A tyrosine on one of the target's helices stands out at this site, offering both a ring to lean against and a hydroxyl for hydrogen bonds. The target is an alkylhydroperoxidase from Acetobacter, and its partner here is a helical minibinder of 63 residues.

Target sequence: MARFSVKPLRWEPYLPPVDVAVATAAQLAAMQVTPSGIKISPYVRTLAHDPQSYIARTQLYNHIMYAKEGLAQHDRELVALVTSLINGCVYCASVHARKYISLTDRGDIVQELYVHGIGGTFDTRIKALIDFCYHLAVSPVKIDEKSGESLKNHGFTCSEIVDVIKTVAIFSMANRLMHTLGHARSAQDRA

Starting binder: MTKEEKERRQIRKDVKYLKKALIEERKTMSKEELLDLVGQYFDEMEITDEMYKELKAFVRENL

This is the structural model for those sequences.
């Protein structure tokens, strides 16, 4: 069973990431390399092997995760976290747990998820969101007409429900990329 | 200089660079949009959780 943590992790690729020093013009443009010298993450450099798909993915990801209308950002982060727990992505869970806590100061929710999973004790609105994410993220999908009604009964608009669905979908993709292209390690290694 | 000292110096340079970028972007972006931009930096660059927290605090407290 995957061990989930809120501590920072490193992600190490299985495949050699694009080396910025010899990258093609398309790869450099996709990664948005600047003269500043700030390093591009190994995950981005791994995805940059296909610069066109990386650009398209990033535009979609940023729209879904940072849109100003619809689902609140903290709910998007909770959806990302729950999806990552279901798919077993330790790296994504670590990142999005910390982002969720940063937005809400709700480390208690993250602890409840890590200790008891989706079967833990949550207030009814958060529980409805977690349950919807679970039923959508599992294979095969367990969504039915009652699933959407539960979210509506807890105050989610149709637009917000679509946002939940899109967030589960983009993180199902992200979790698979993270698991297949590399693995998480502790960030405690000395520099 | 030790490896650790070189890394610490680079981190301070990177934070300074990103703070300057955030100041410039403040001319056309709201504070909320800048916090999202810091999130995108964290998603795409090798920045630490410490750098991430510092940049968010900078936006909230100074911009």
């Amino acid at each position: 069973m995957a061990r989930f943590s809120v501590k920072p992790l490193r992600w190490e690729p299985y495949l050699p990431p694009v080396d910025v020093a010899v990258a093609t013009a398309a790869q450099l443009a996709a990664m948005q390399v600047t003269p500043s010298g700030i390093k591009i993450s190994p995950y981005v450099r791994t995805l940059a092997h296909d610069p066109q798909s990386y650009i398209a993915r990033t535009q979609l990801y940023n729209h879904i995760m940072y849109a100003k209308e619809g689902l609140a950002q903290h709910d998007r982060e909770l959806v990302a976290l729950v999806t990552s727990l279901i798919n077993g992505c330790v790296y994504c869970a670590s990142v999005h747990a910390r982002k969720y806590i940063s937005l809400t100061d709700r480390g208690d929710i993250v602890q409840e998820l890590y200790v008891h999973g989706i079967g833990g004790t949550f207030d009814t609105r958060i529980k409805a969101l977690i349950d919807f994410c679970y039923h959508l993220a599992v294979s095969p999908v367990k969504i039915d007409e009652k699933s959407g009604e539960s979210l509506k009964n807890h105050g989610f608009t149709c637009s917000e429900i679509v946002d939940v669905i899109k967030t589960v979908a983009i993180f199902s993709m992200a979790n698979r990329l993270m698991h297949t292209l590399g693995h998480a390690r502790s960030a405690q290694d000395r520099a | 200089m030790t490896k650790e000292e070189k890394e610490r110096r680079q981190i301070r340079k990177d934070v300074k660079y990103l703070k300057k970028a955030l100041i410039e972007e403040r001319k056309t972006m709201s504070k909320e949009e800048l916090l999202d931009l810091v999130g995108q930096y964290f998603d795409e660059m090798e920045i630490t959780d410490e750098m991430y927290k510092e940049l968010k605090a900078f936006v909230r407290e100074n911009l």

Nothing here is measured: every structure and outcome is a computed prediction. Each trial edits the working design, meaning the best binder so far, and is judged against it.

## Trial 1

Problem: Would D43->A + R60->T make the binder better?

Solution: Probably not; it is predicted to be worse, so the start remains the working design. The edits remove charges from helices 2 and 3. Neither version can be placed reliably on the target, so contacts cannot explain the drop.

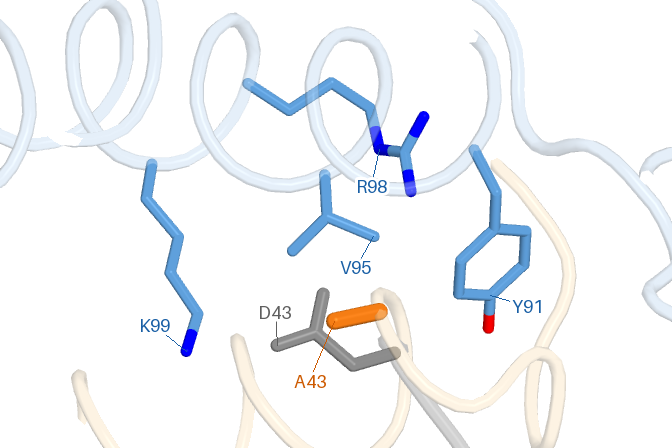
D43->A near target Y91, V95, R98 and K99, with the old binder laid onto the new pose, the old side chain gray, the new one orange and target residues blue. Here and below, any dashes link polar atoms that lie close in one sampled model; only those that persist from model to model count as bonds in the text.

## Trial 2

Problem: What does Y17->H do to binding?

Solution: It greatly strengthens predicted binding, and H17 joins the working design. The binder now has a defined placement, with this helix 1 histidine against G37 and I38 in a target loop. The smaller ring may fit more easily in this version of the binder, but the tyrosine has no dependable contacts for comparison.

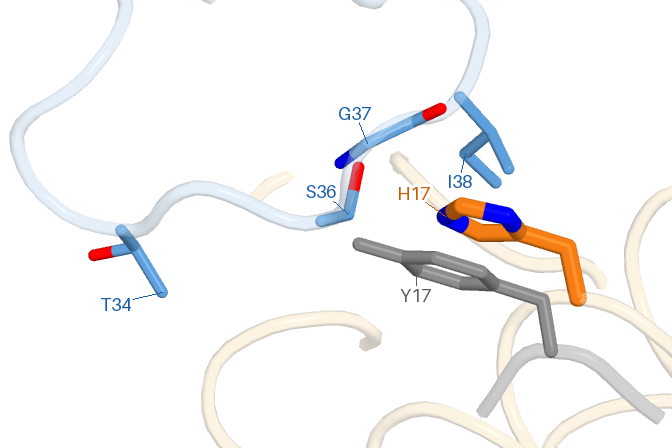
Y17->H beside target T34, S36, G37 and I38.

## Trial 3

Problem: True or false: the E7->T + Y41->I variant would outperform the working design in binding the target.

Solution: False, it is predicted to underperform badly. Binder E7 in helix 1 forms a salt bridge with target R10, and binder Y41 in helix 2 rests against target T34 and S36. With both replaced, the placement becomes uncertain, and either edit could be responsible.

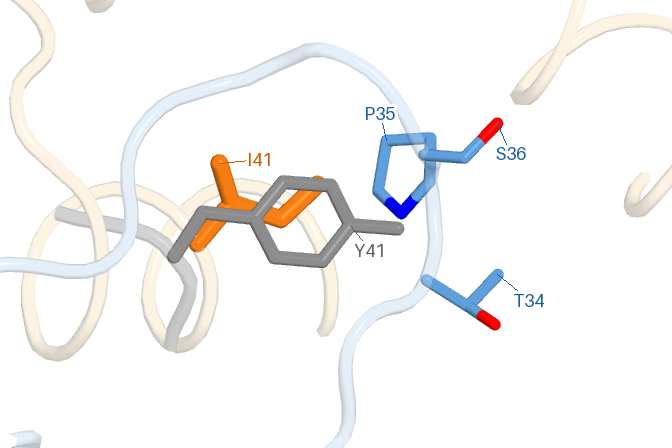
Y41->I beside target T34, P35 and S36.

## Trial 4

Problem: Would E7->W + Y41->N make the binder better?

Solution: Probably not; the prediction is far worse. The same salt bridge and ring contacts are given up, and again no clear placement remains. Hydrophobic and polar replacements for binder Y41 fare alike, which may mean its ring matters, but both come with the loss of E7.

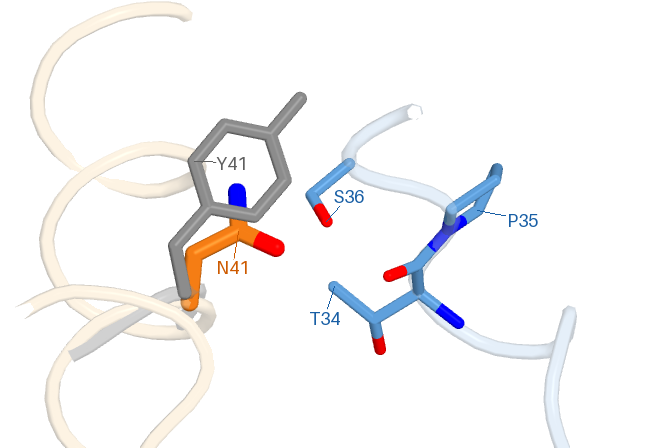
Y41->N near target T34, P35 and S36, with the variant laid onto the earlier design's pose.

## Trial 5

Problem: What does D43->K + E46->F do to binding?

Solution: It sharply weakens predicted binding and leaves the placement in doubt. Binder D43 hydrogen-bonds to target Y61 and Y66 and pairs with target K99, which a lysine would probably repel. Binder E46, in a loop, touches target I40 and hydrogen-bonds to S41, as a phenylalanine side chain cannot. Either loss could matter.

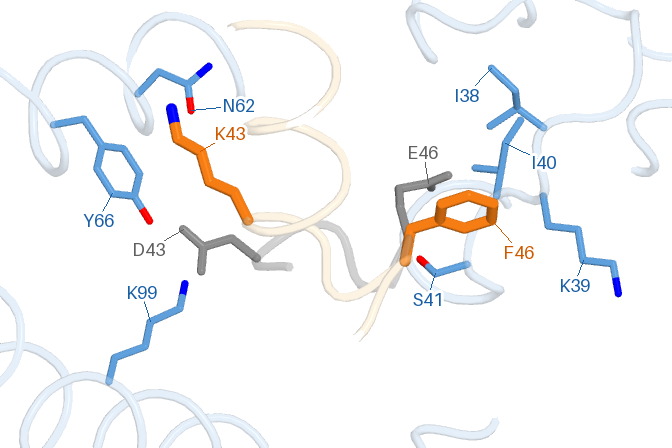
D43->K + E46->F among target I40, S41, Y66 and K99.

## Trial 6

Problem: True or false: the D36->N + E44->R variant would bind better than the working design.

Solution: True, it is expected to bind better, and both helix 2 edits are carried forward. Binder N36 stays against target Y66 but loses the aspartate's salt bridge to K68. At binder position 44, a salt bridge with target R57 gives way to hydrogen bonds with the backbone of target M31, V33 and T34. Arginine suits backbone carbonyls, though this trial cannot divide the credit.

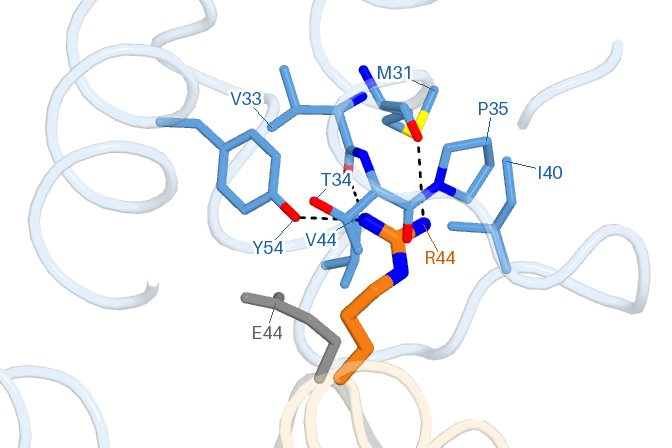
E44->R among target M31, V33, T34, V44 and Y54.

## Trial 7

Problem: Would R44->F + K56->R make the binder better?

Solution: Probably not; it looks far worse in the model. Binder F44 nestles against target V33, V44, T58 and Y61, but cannot make arginine's side-chain hydrogen bonds. In helix 3, K56's hydrogen bond to target S102 becomes a glancing contact from R56. The new packing apparently fails to repay these polar losses.

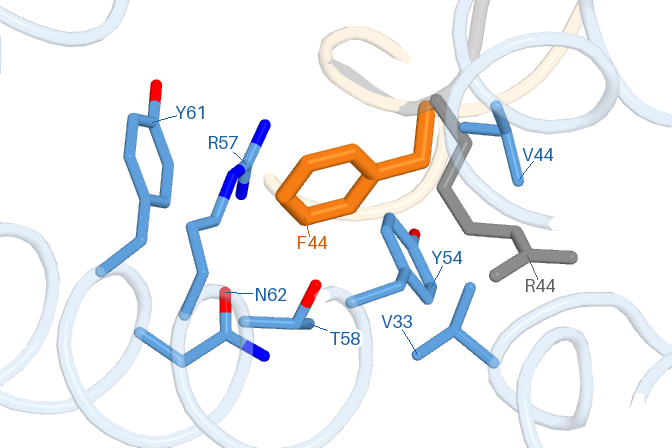
R44->F among target V33, V44, T58 and Y61.

## Trial 8

Problem: What does R44->P + M45->V do to binding?

Solution: It greatly weakens modelled binding, leaving no dependable placement. Proline removes arginine's reach to the target backbone and may distort the end of helix 2. Valine shortens binder M45, a loop residue lying against target W11, Y43, Y91 and M178. The two effects cannot be separated.

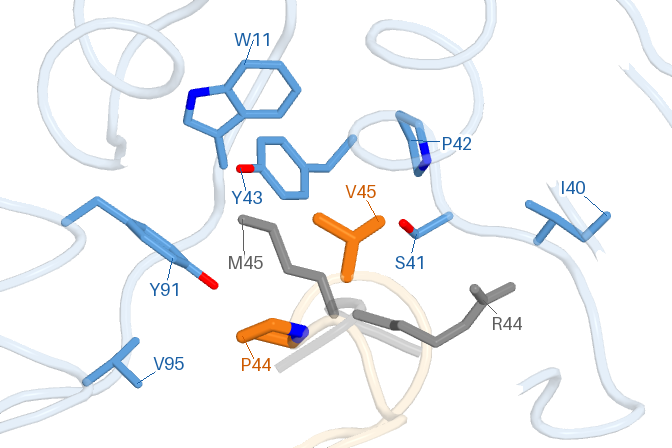
R44->P + M45->V near target W11, S41, Y43 and Y91, with the variant laid onto the earlier design's pose.

## Trial 9

Problem: True or false: the L18->S + D43->I variant would outperform the working design.

Solution: False, it is predicted to fall far short, with an unsettled placement. Serine offers little of the hydrophobic surface that binder L18 in helix 1 presents to target S36 and I38. Isoleucine can reproduce neither D43's hydrogen bond to target Y66 nor its salt bridge to K99. Both edits may contribute.

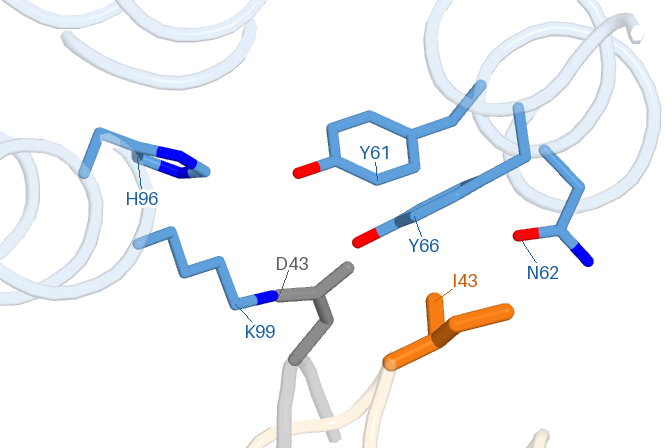
D43->I beside target Y61, Y66 and K99.

## Trial 10

Problem: Would Y52->Q make the binder better?

Solution: Probably not; the prediction is about unchanged, so the working design keeps Y52. This helix 3 tyrosine leans on target K99, which glutamine only grazes, and a few contacts shift around target residues 32 to 36. The ring seems dispensable.

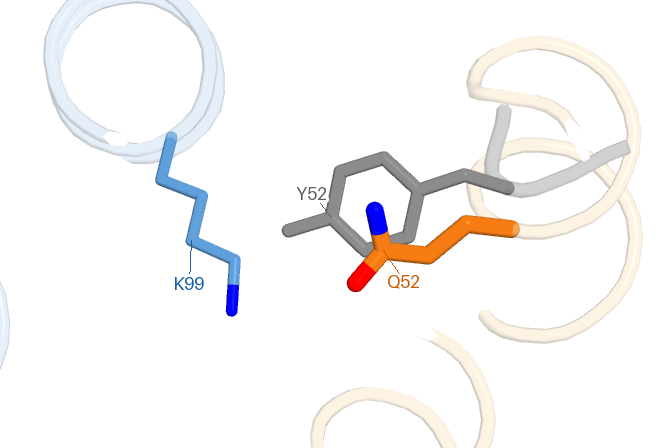
Y52->Q beside target K99.

## Trial 11

Problem: What does D43->A do to binding?

Solution: It severely weakens predicted binding. Binder D43 touches target Y61, hydrogen-bonds to Y66 and forms a salt bridge with K99; with alanine, the binder has no reliable placement. This lone edit suggests that the carboxylate is an anchor, consistent with every paired trial that replaces it.

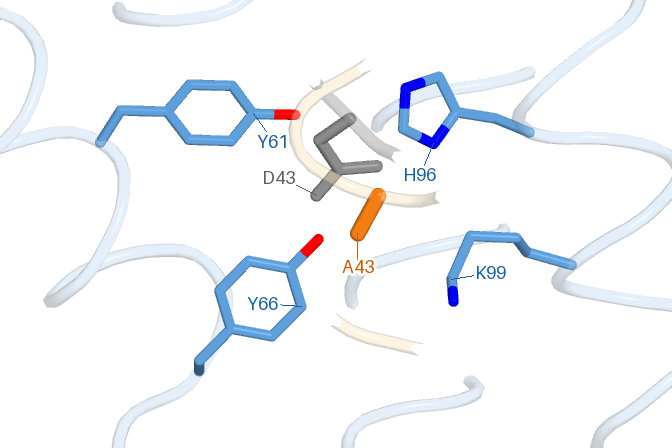
D43->A beside target Y61, Y66, H96 and K99.

## Trial 12

Problem: True or false: the H17->Y + Y52->M variant would bind better than the working design.

Solution: True, it is predicted to bind better, and both edits enter the working design. Binder H17's hydrogen bond to the backbone of target G37 is traded for a tyrosine lying against S36 and I38. Binder M52 gives up the contact with target K99 and makes no lasting new one. Since histidine wins in trial 2, either the preference at 17 depends on the surrounding sequence or M52 helps in a way the contacts do not show.

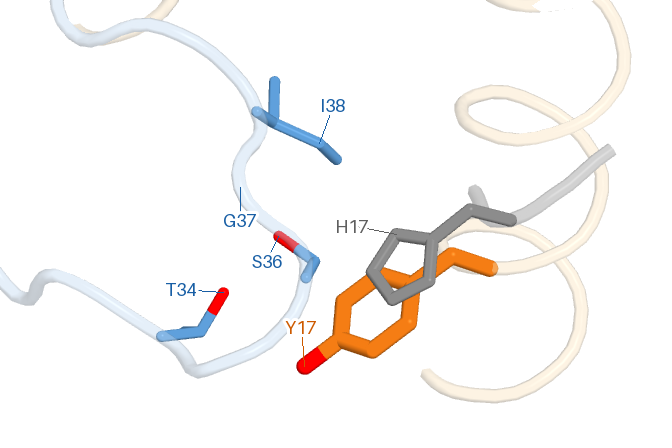
H17->Y beside target T34, S36, G37 and I38.

## Trial 13

Problem: Would R44->Q make the binder better?

Solution: Probably not; it is modelled as worse. Binder R44 now hydrogen-bonds to the backbone of target M31 and Q32 and rests against target Q32 and V44. Glutamine keeps only the backbone-to-backbone bond with target S41, presumably because it is shorter and uncharged.

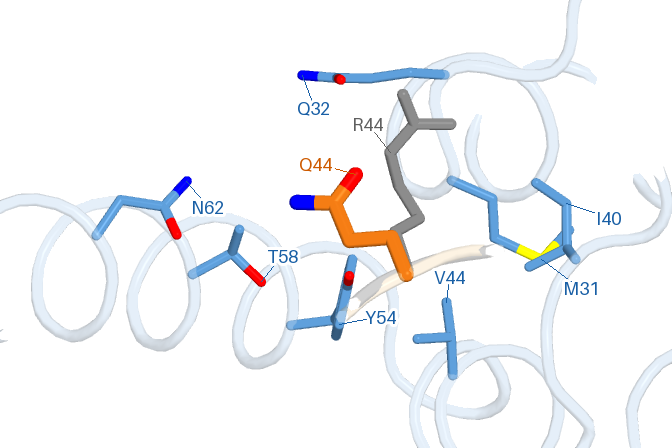
R44->Q near target M31, Q32 and V44.

## Trial 14

Problem: What does N36->V + D49->Q do to binding?

Solution: It weakens computed binding by a wide margin. Binder V36 still touches target Y66 but loses asparagine's hydrogen bond to its backbone. In helix 3, D49's salt bridge with target R98 becomes a hydrogen bond from neutral Q49. Both positions stay in contact, so the lost polar chemistry is the likely cost, though neither edit is tested alone.

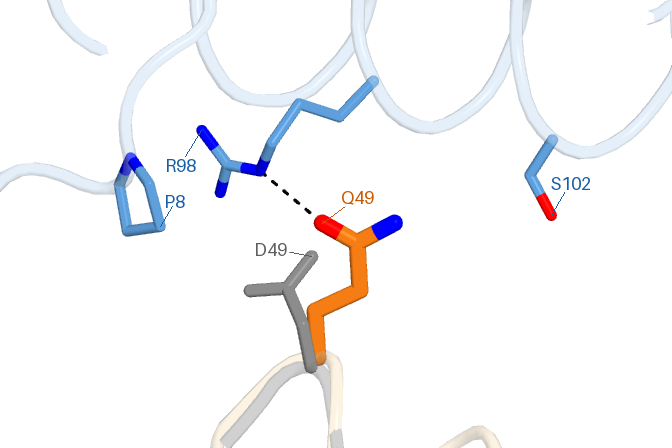
D49->Q beside target P8, R98 and S102.

## Trial 15

Problem: True or false: the R44->E variant would outperform the working design.

Solution: False, it is expected to do far worse, so R44 stays. Like glutamine, glutamate retains only the backbone bond to target S41, and its earlier salt bridge with target R57 does not return. A negative charge probably suits the carbonyls of target M31 and Q32 even less than an amide does. This supports arginine as a source of the gain in trial 6.

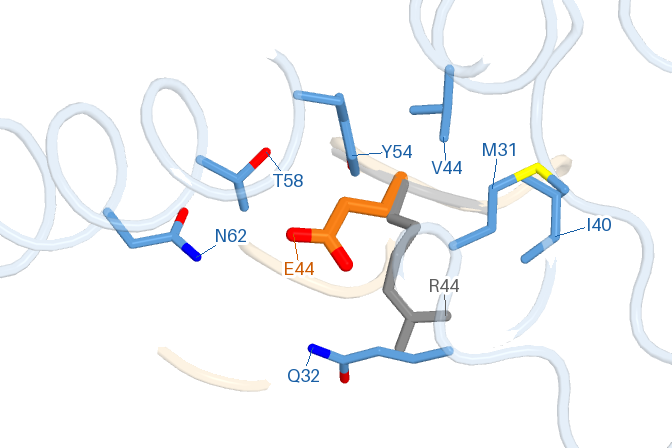
R44->E near target M31, Q32 and V44.

## What the target wants

The best design is that of trial 12, predicted to be far better than the start, from which it differs by D36->N + E44->R + Y52->M.

Final binder: MTKEEKERRQIRKDVKYLKKALIEERKTMSKEELLNLVGQYFDRMEITDEMMKELKAFVRENL

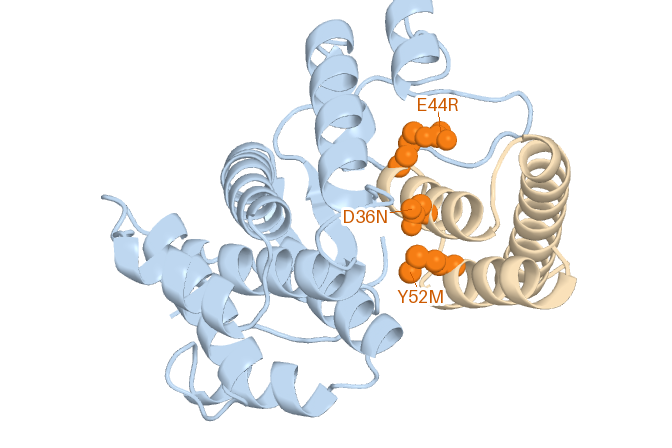
The final complex, with the target pale blue, the binder pale orange and side chains that differ from the start as orange spheres.

The predictions most clearly favor two charged residues on binder helix 2: aspartate at 43, facing target Y66 and K99, and arginine at 44, reaching the backbone of target M31 and Q32. Single edits support both.

Paired edits suggest, less firmly, keeping a polar group at binder position 36 for target Y66 and an acid at 49 for target R98. They also favor retaining binder L18, M45 and E46, which line the target stretch from I38 to P42, and leaving the binder's E7 and Y41 in place. Binder position 17 can meet target I38 with histidine or tyrosine, with no settled preference, while 52 appears tolerant.

Above all, the predictions warn against removing the acid at 43 or giving 44 a neutral or acidic side chain. Variants that trade the interface's hydrogen bonds and salt bridges for hydrophobic side chains generally fare poorly.